A binder for this site on the RNA polymerase subunit sigma-70 from Alphaproteobacteria faces a problem of mixed chemistry. The largely helical surface sets leucines and isoleucines among charged residues, many of them arginines, so the binder must cover nonpolar patches while accommodating the charges beside them.

The target sequence, possibly one domain of the protein, is: MGHDVRKELVALLPRMRRFAYSLTGSMEEAEEVLQSACEKALSRLDQFEPGTRLDSWMFQIIRSVRIDRVRYSIRRPASSDPDIAETATFDARTHEQLEARMDLDIIRDEINKLPEEQRAVLALVTIDGMSYQQAADTLGVPIGTIMSRLARARRKLAEAINMPRSGQRGRPSETERTS

The starting minibinder, 94 residues long, is: DYEELFEEFFGGEEYQELSDEEKEEREYEFLEVLLKRRFPKLAGRVPRLVEMIRNKDYAGIVEFLRAFAKEMEEEGDFDLVVDLVVIVRQYLQR

Predicted complex (target, then binder):
């Protein structure tokens, strides 16, 4: 039983790596998430119900690992250099670059506030370009659930995108608008 | 089909031998192919958008996204705008 599951896990590695990349946006972080997920799966093999889909179980573990990593650090930066957000360009720019970055940060924050199941569907469908049926198969849910989760996620984010207006969402000017 | 594209860019032995800088460039090359596939209405504008993402040109990115949003609002397809913003935001996290 556990021996067969290990072979099946190895066969799933390419799909699991891709899913981890869709969630993280970084191959380095995807590999860390994948490694942690595989370790969890192997330590919990007795919790896997024979006759059910191993890929669905593994994708749930990958999602759990990702959630734990986000909670622990809000969001791990893609680089190992904290605070380095391309400040050289940023520091040399006008407040125009600062306002634009703040607008984009609001969208990041709204994405991070989405329920985890909506974020997973965004990763598979919006980022990876999977069909609704492929995403349904991957996550082990009905296709209607994929459609409704995606619609809710898109609606919430559309609100955030439509709220940014020239100058209104921008902080009151505490610095000169141009240099 | 999506799995084949991902494996083409990241799955081979050649990728594993790339330097960190070359691996990073491969991710931007993947983004360009992804955006061209997912947003044919962007057409030849994709390389410019990827360049702005690579260089963290936030003002250029916001201007680009606002122009696309205006186009899609007129066509009644705002879901494409949301999808593009999500992808762009993801790659800015690096």
């Amino acid at each position: 039983m556990g021996h067969d599951v290990r072979k099946e896990l190895v066969a799933l590695l390419p799909r699991m790596r891709r899913f981890a990349y869709s969630l993280t946006g970084s191959m380095e972080e995807a590999e860390e998430v994948l490694q942690s997920a595989c370790e969890k799966a192997l330590s919990r093999l007795d919790q896997f119900e024979p006759g059910t889909r191993l890929d669905s179980w593994m994708f749930q573990i990958i999602r759990s690992v990702r959630i734990d990593r986000v909670r622990y650090s809000i969001r791990r930066p893609a680089s190992s250099d904290p605070d380095i957000a391309e400040t050289a360009t940023f520091d040399a720019r006008t407040h125009e670059q600062l306002e634009a970055r703040m607008d984009l940060d609001i969208i990041r924050d709204e994405i991070n506030k989405l329920p985890e199941e909506q974020r997973a569907v965004l990763a598979l469908v919006t980022i990876d370009g999977m069909s609704y049926q492929q995403a349904a198969d991957t996550l082990g849910v009905p296709i209607g659930t994929i459609m409704s989760r995606l619609a809710r996620a898109r609606r919430k984010l559309a609100e955030a995108i439509n709220m940014p207006r020239s100058g209104q969402r921008g902080r009151p000017s505490e610095t000169e608008r141009t240099s | 089909d999506y799995e084949e594209l991902f494996e083409e860019f990241f799955g081979g032995e050649e990728y594993q031998e790339l330097s960190d800088e070359e691996k990073e460039e491969r991710e931007y090359e993947f983004l360009e192919v992804l955006l061209k596939r997912r947003f044919p209405k962007l057409a030849g504008r994709v390389p410019r958008l990827v360049e702005m993402i690579r260089n963290k040109d936030y003002a250029g990115i916001v201007e680009f996204l606002r122009a696309f949003a205006k186009e899609m609002e007129e066509e009644g397809d705002f879901d494409l705008v949301v999808d593009l913003v999500v992808i762009v935001r993801q790659y800015l996290q690096r």

All structures and changes in binding described here are computed by a model that evaluates predicted interfaces, and none is measured. Each round applies substitutions to the baseline, the best design so far.

Round 1 makes E7→N and Q93→N in the binder, where the old side chains only graze target P14 and R108, respectively. The pair is predicted to be harmless, and the baseline stands. Both asparagines remain just as peripheral, which probably leaves little to gain or lose.

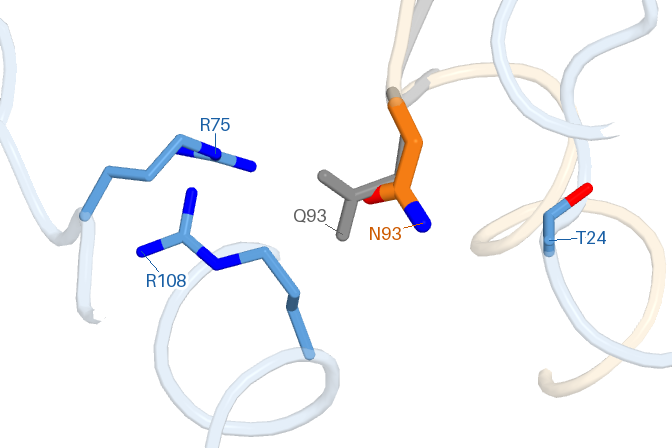
Q93→N near target T24, R75 and R108, with the old side chain gray, the new one orange and target residues blue. Each close-up shows one of several predicted models, with close polar atoms joined by dashes; the description keeps to bonds found in a majority of the models.

Round 2 combines D83→K and R89→E in the binder's sixth helix. D83 hydrogen-bonds to target T126 and forms a salt bridge with R154. R89 bonds to the target's L104 backbone, pairs with D105 and rests against I111 and the similarly charged R108. The calculation shows no preference, so neither substitution is kept. K83 retains only contact with T126, while E89 lies against R108 and I111 and hydrogen-bonds to target Y21. The binder also shifts position. Relief of repulsion at position 89 may offset the lost salt bridges, but the effects cannot be separated.

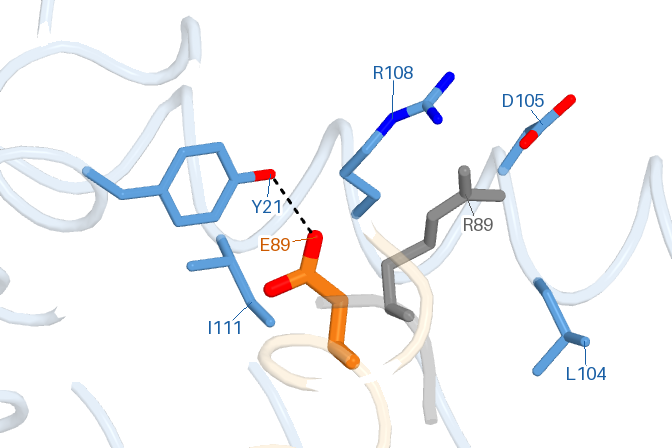
R89→E with target Y21, L104, D105, R108 and I111.

Round 3 tries K56→R at a binder loop residue that brushes target Q97. Predicted affinity holds level, and lysine stays. Arginine preserves both the charge and the glancing contact, so the target probably sees little difference.

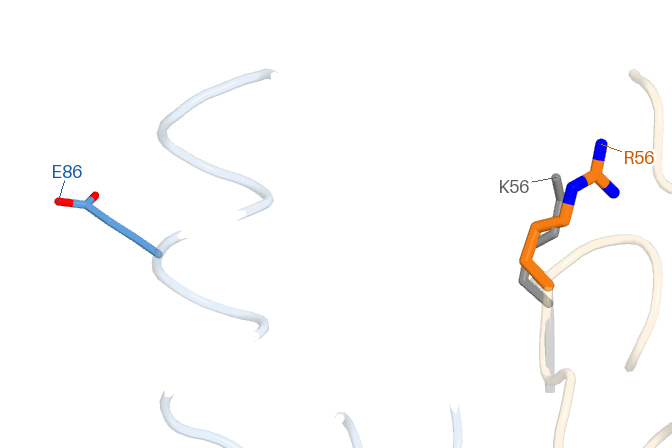
K56→R with target E86.

In round 4, F78→L replaces a binder ring that lies against target A158, I161 and N162. The variant performs like the baseline in silico and is set aside. Leucine has no lasting hold on that patch, suggesting that the ring's contacts contribute little or are offset by a new one between binder Y15 and target M27.

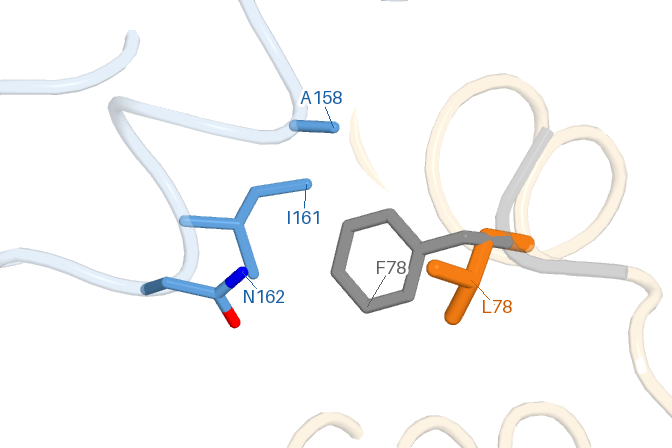
F78→L with target A158, I161 and N162.

Round 5 introduces N55→Y in the binder's fourth helix, at a residue that does not engage the target. The calculation is indifferent, and asparagine remains. Tyrosine finds no partner either, so its added surface apparently goes unused.

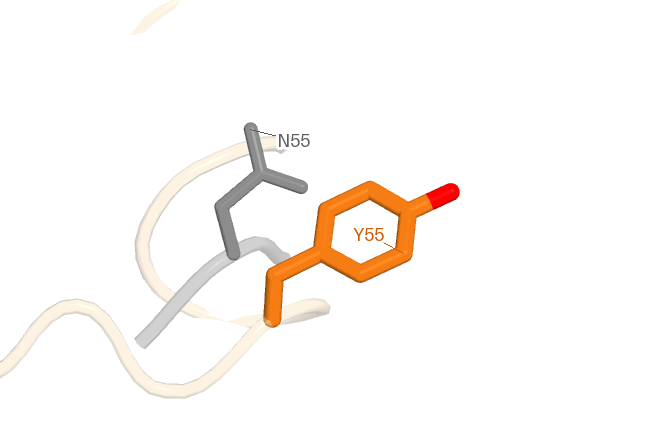
N55→Y, with no target residue near enough to be drawn.

Round 6 pairs E7→M with Y91→H. Binder E7 skims target P14, and Y91 hydrogen-bonds to target Y21. Predicted affinity is essentially unchanged, as is the baseline. Methionine settles against P14, and histidine keeps the bond to Y21. One polar ring seems able to replace another here, while the added nonpolar contact brings no evident benefit.

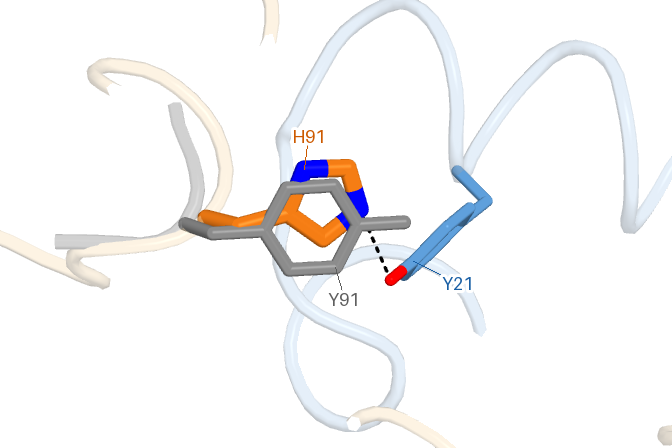
Y91→H with target Y21.

Round 7 adds a hydroxyl through F9→Y, at a position in the binder's first helix with no persistent target contact. The substitution is predicted to be harmless but is not adopted. Tyrosine also stays clear of the target, the likely reason its hydroxyl earns nothing.

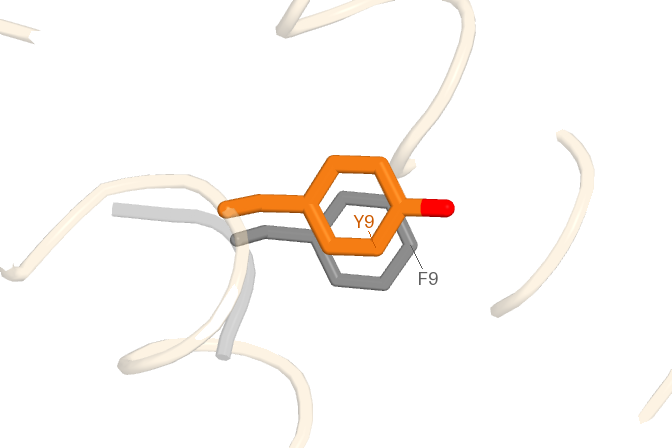
F9→Y, with no target residue within drawing range.

Round 8 makes R89→Q alone, replacing the binder arginine that pairs with target D105, bonds to the L104 backbone and lies against R108 and I111. Predicted affinity rises, and this design becomes the baseline. Glutamine gives up the salt bridge but preserves the backbone bond and both side-chain contacts. Removing a positive charge beside R108 plausibly outweighs that loss. R89→E also removed it, but came with D83→K and put an acid near D105, either of which could have masked a gain.

The binder also repositions: its E3 pairs with target R53, though near the acidic D55, and its F6 moves from target R18 and Y21 to R15. A similar movement brought no net benefit in round 2, so it is unlikely to be the whole explanation.

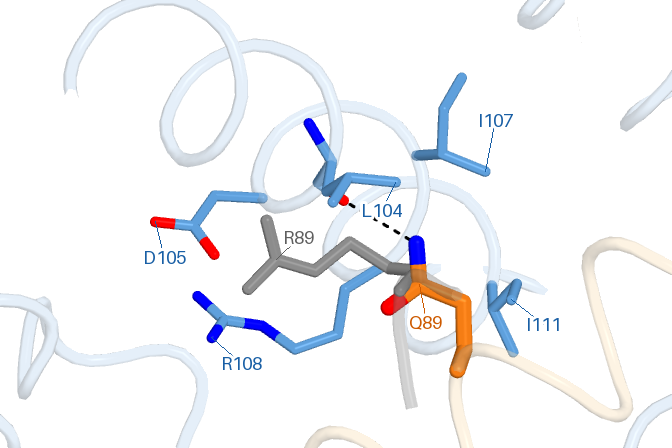
R89→Q with target L104, D105, I107, R108 and I111.

Round 9 combines L34→Y in the binder's third helix with R94→M at its C terminus. Neither old residue holds a consistent contact with the target. The variant outperforms the baseline in silico, and both substitutions are carried forward. Y34 hydrogen-bonds to the target backbone at I127 and G129, which a leucine side chain cannot do. M94 nestles among target R17, R18, Y21 and M27, where a neutral, flexible chain can touch the arginines' hydrocarbon stems without repelling their tips. Either substitution, or both, may account for the gain.

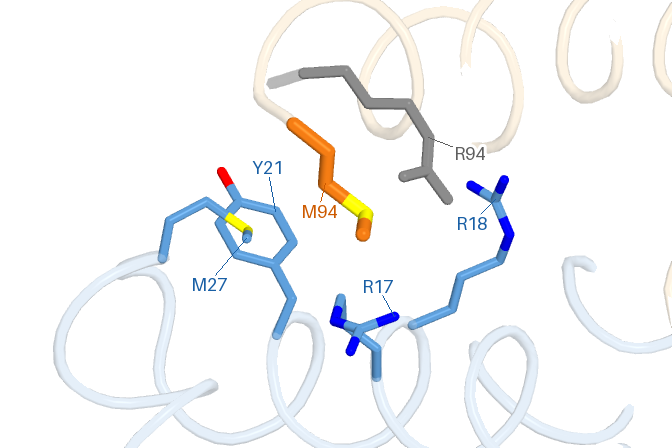
R94→M with target R17, R18, Y21 and M27.

Round 10 tests A59→Q in the binder's fifth helix, where alanine touches target E96 and bonds through its backbone to Q97. The design ranks neither better nor worse, so alanine stays. Glutamine reproduces both interactions, as is reasonable when the hydrogen bond belongs to the main chain.

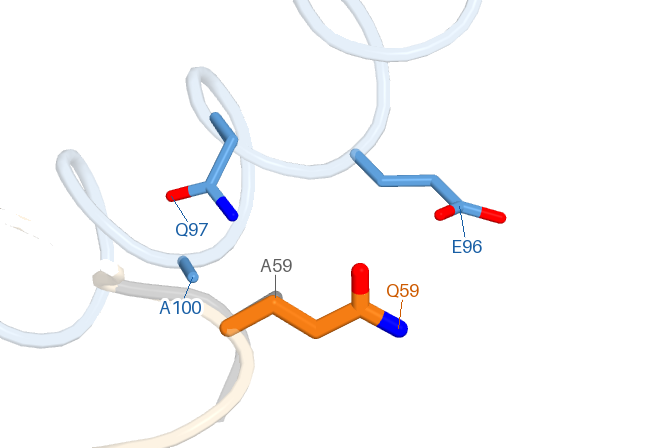
A59→Q with target E96, Q97 and A100.

Round 11 makes Y58→D and L65→V in the same helix. Binder Y58 covers target A100, R101 and L104 and bonds through its backbone to Q97, while L65 just reaches L104. Together they are predicted to be harmless, and the baseline holds. Aspartate keeps the backbone bond, still touches A100 and L104, and forms a salt bridge with R101, while valine falls out of reach. The new charge pair may compensate for the smaller nonpolar surface.

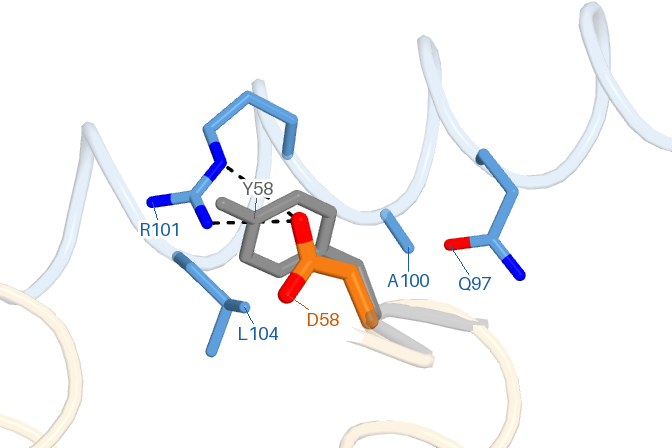
Y58→D with target Q97, A100, R101 and L104.

Round 12 joins D57→L to F78→L. Binder D57 hydrogen-bonds to target Q97, and F78 now rests on A158 and I161. Predicted affinity stays about the same, and neither is retained. L57 merely skirts Q97, and L78 again loses the patch. Neither original interaction appears essential, although binder V85 gains a contact with target I107 that could compensate.

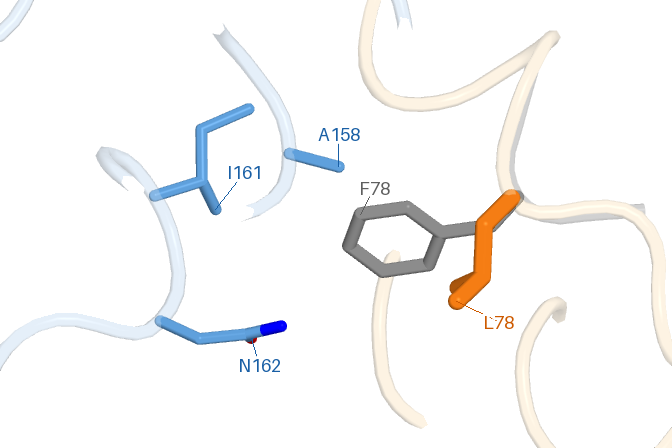
F78→L with target A158, I161 and N162.

Round 13 brings together E27→Q and D83→P. In the current baseline, binder E27 forms a salt bridge with target R18, while D83 pairs with R154 and hydrogen-bonds to T126. The combination is disfavored by the calculation and discarded. Q27 keeps a hydrogen bond to R18, but P83 only leans on T126. Nearby, binder F78 loses its contacts and D79 no longer lies against R154. Proline lacks a backbone NH and may distort the helix, which would help explain why the variant containing K83 fared differently. The lost charge pairs may also contribute, and neither substitution can be blamed alone.

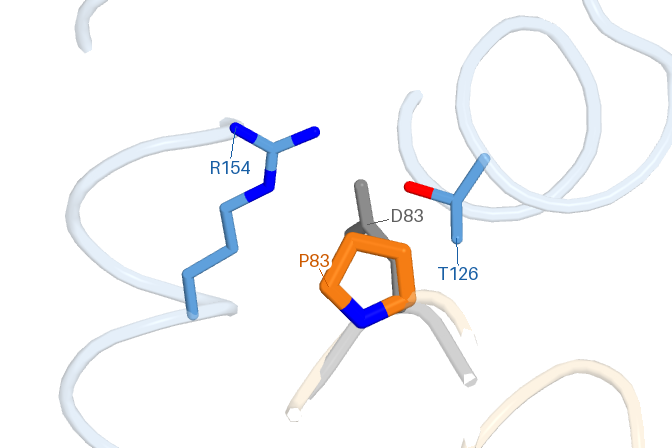
D83→P with target T126 and R154.

Round 14 changes two binder phenylalanines through F6→Y and F78→M. F6 sits against target R15 and D128, and F78 against A158 and I161. The variant matches the baseline in silico and does not replace it. Y6 stays on R15 and bonds to the target's A11 backbone, while M78 only brushes N162. Binder Y34 loses its bond to target G129, so gains and losses may cancel.

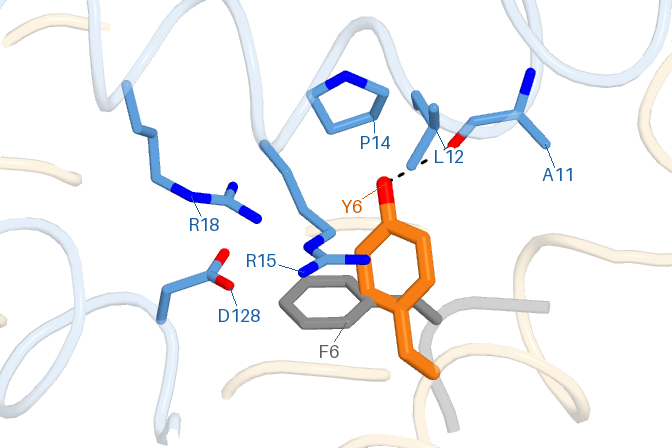
F6→Y with target A11, L12, P14, R15, R18 and D128.

Round 15 applies Q16→G and Q90→R. Binder Q16 touches target V10, while Q90 hydrogen-bonds to target S22 and the R18 backbone and contacts R18 and I127. Predicted affinity falls, and both glutamines are kept. Glycine loses V10, and R90 lies against G25 and I127 without the hydrogen bonds. Arginine may be too long and too positive for a place beside R18, and glycine may loosen the binder's second helix. Their separate effects are unknown.

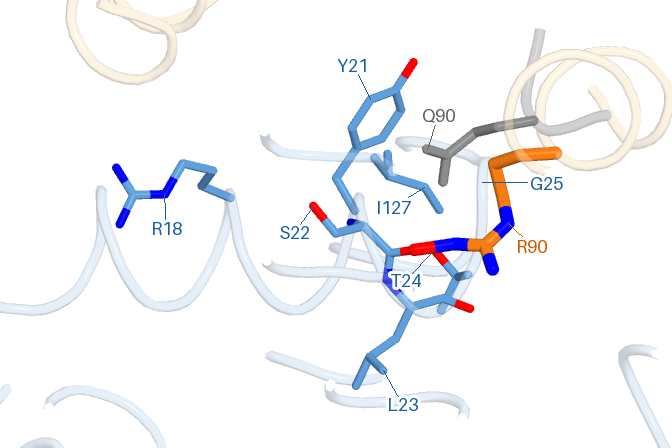
Q90→R with target R18, Y21, S22, L23, T24, G25 and I127.

The best design overall comes from round 9 and carries L34→Y, R89→Q and R94→M. It ranks far better than the start, and its interface is predicted with confidence.

Its sequence is: DYEELFEEFFGGEEYQELSDEEKEEREYEFLEVYLKRRFPKLAGRVPRLVEMIRNKDYAGIVEFLRAFAKEMEEEGDFDLVVDLVVIVQQYLQM

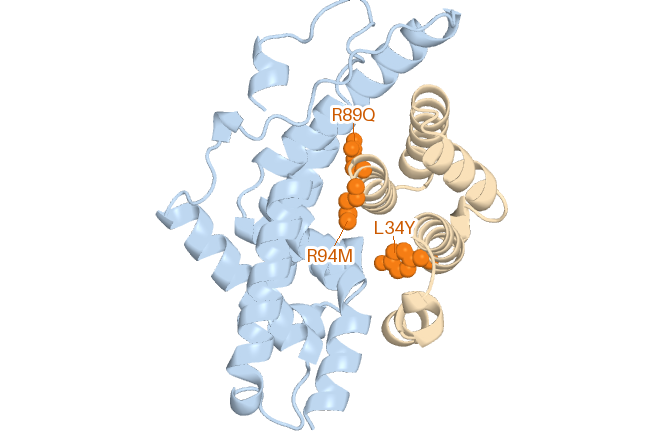
The final complex, with the target pale blue, the binder pale orange and side chains that differ from the start shown as orange spheres.

The predictions favor a binder whose sixth helix lays small nonpolar residues, V82 and V85 through I87, against target L157, A158, I161, T126 and I127. Its fifth helix adds Y58 and V62 over target A100 and L104. Acids at binder positions 27, 79 and 83 meet target R18 and R154, although their individual worth is untested.

The clearest preference is for neutral, hydrogen-bonding glutamine at binder position 89, beside target R108. The calculation also favors tyrosine at 34, reaching exposed target backbone, together with methionine at 94 against the R17, R18, Y21 and M27 patch. Glutamine at 90 is worth retaining for its modelled hydrogen bonds, whereas positions 7, 9, 55, 56, 59 and 78 tolerate the alternatives tried. The predictions argue against placing positive charge beside the target's arginines and, more tentatively, against proline or glycine in the contacting helices.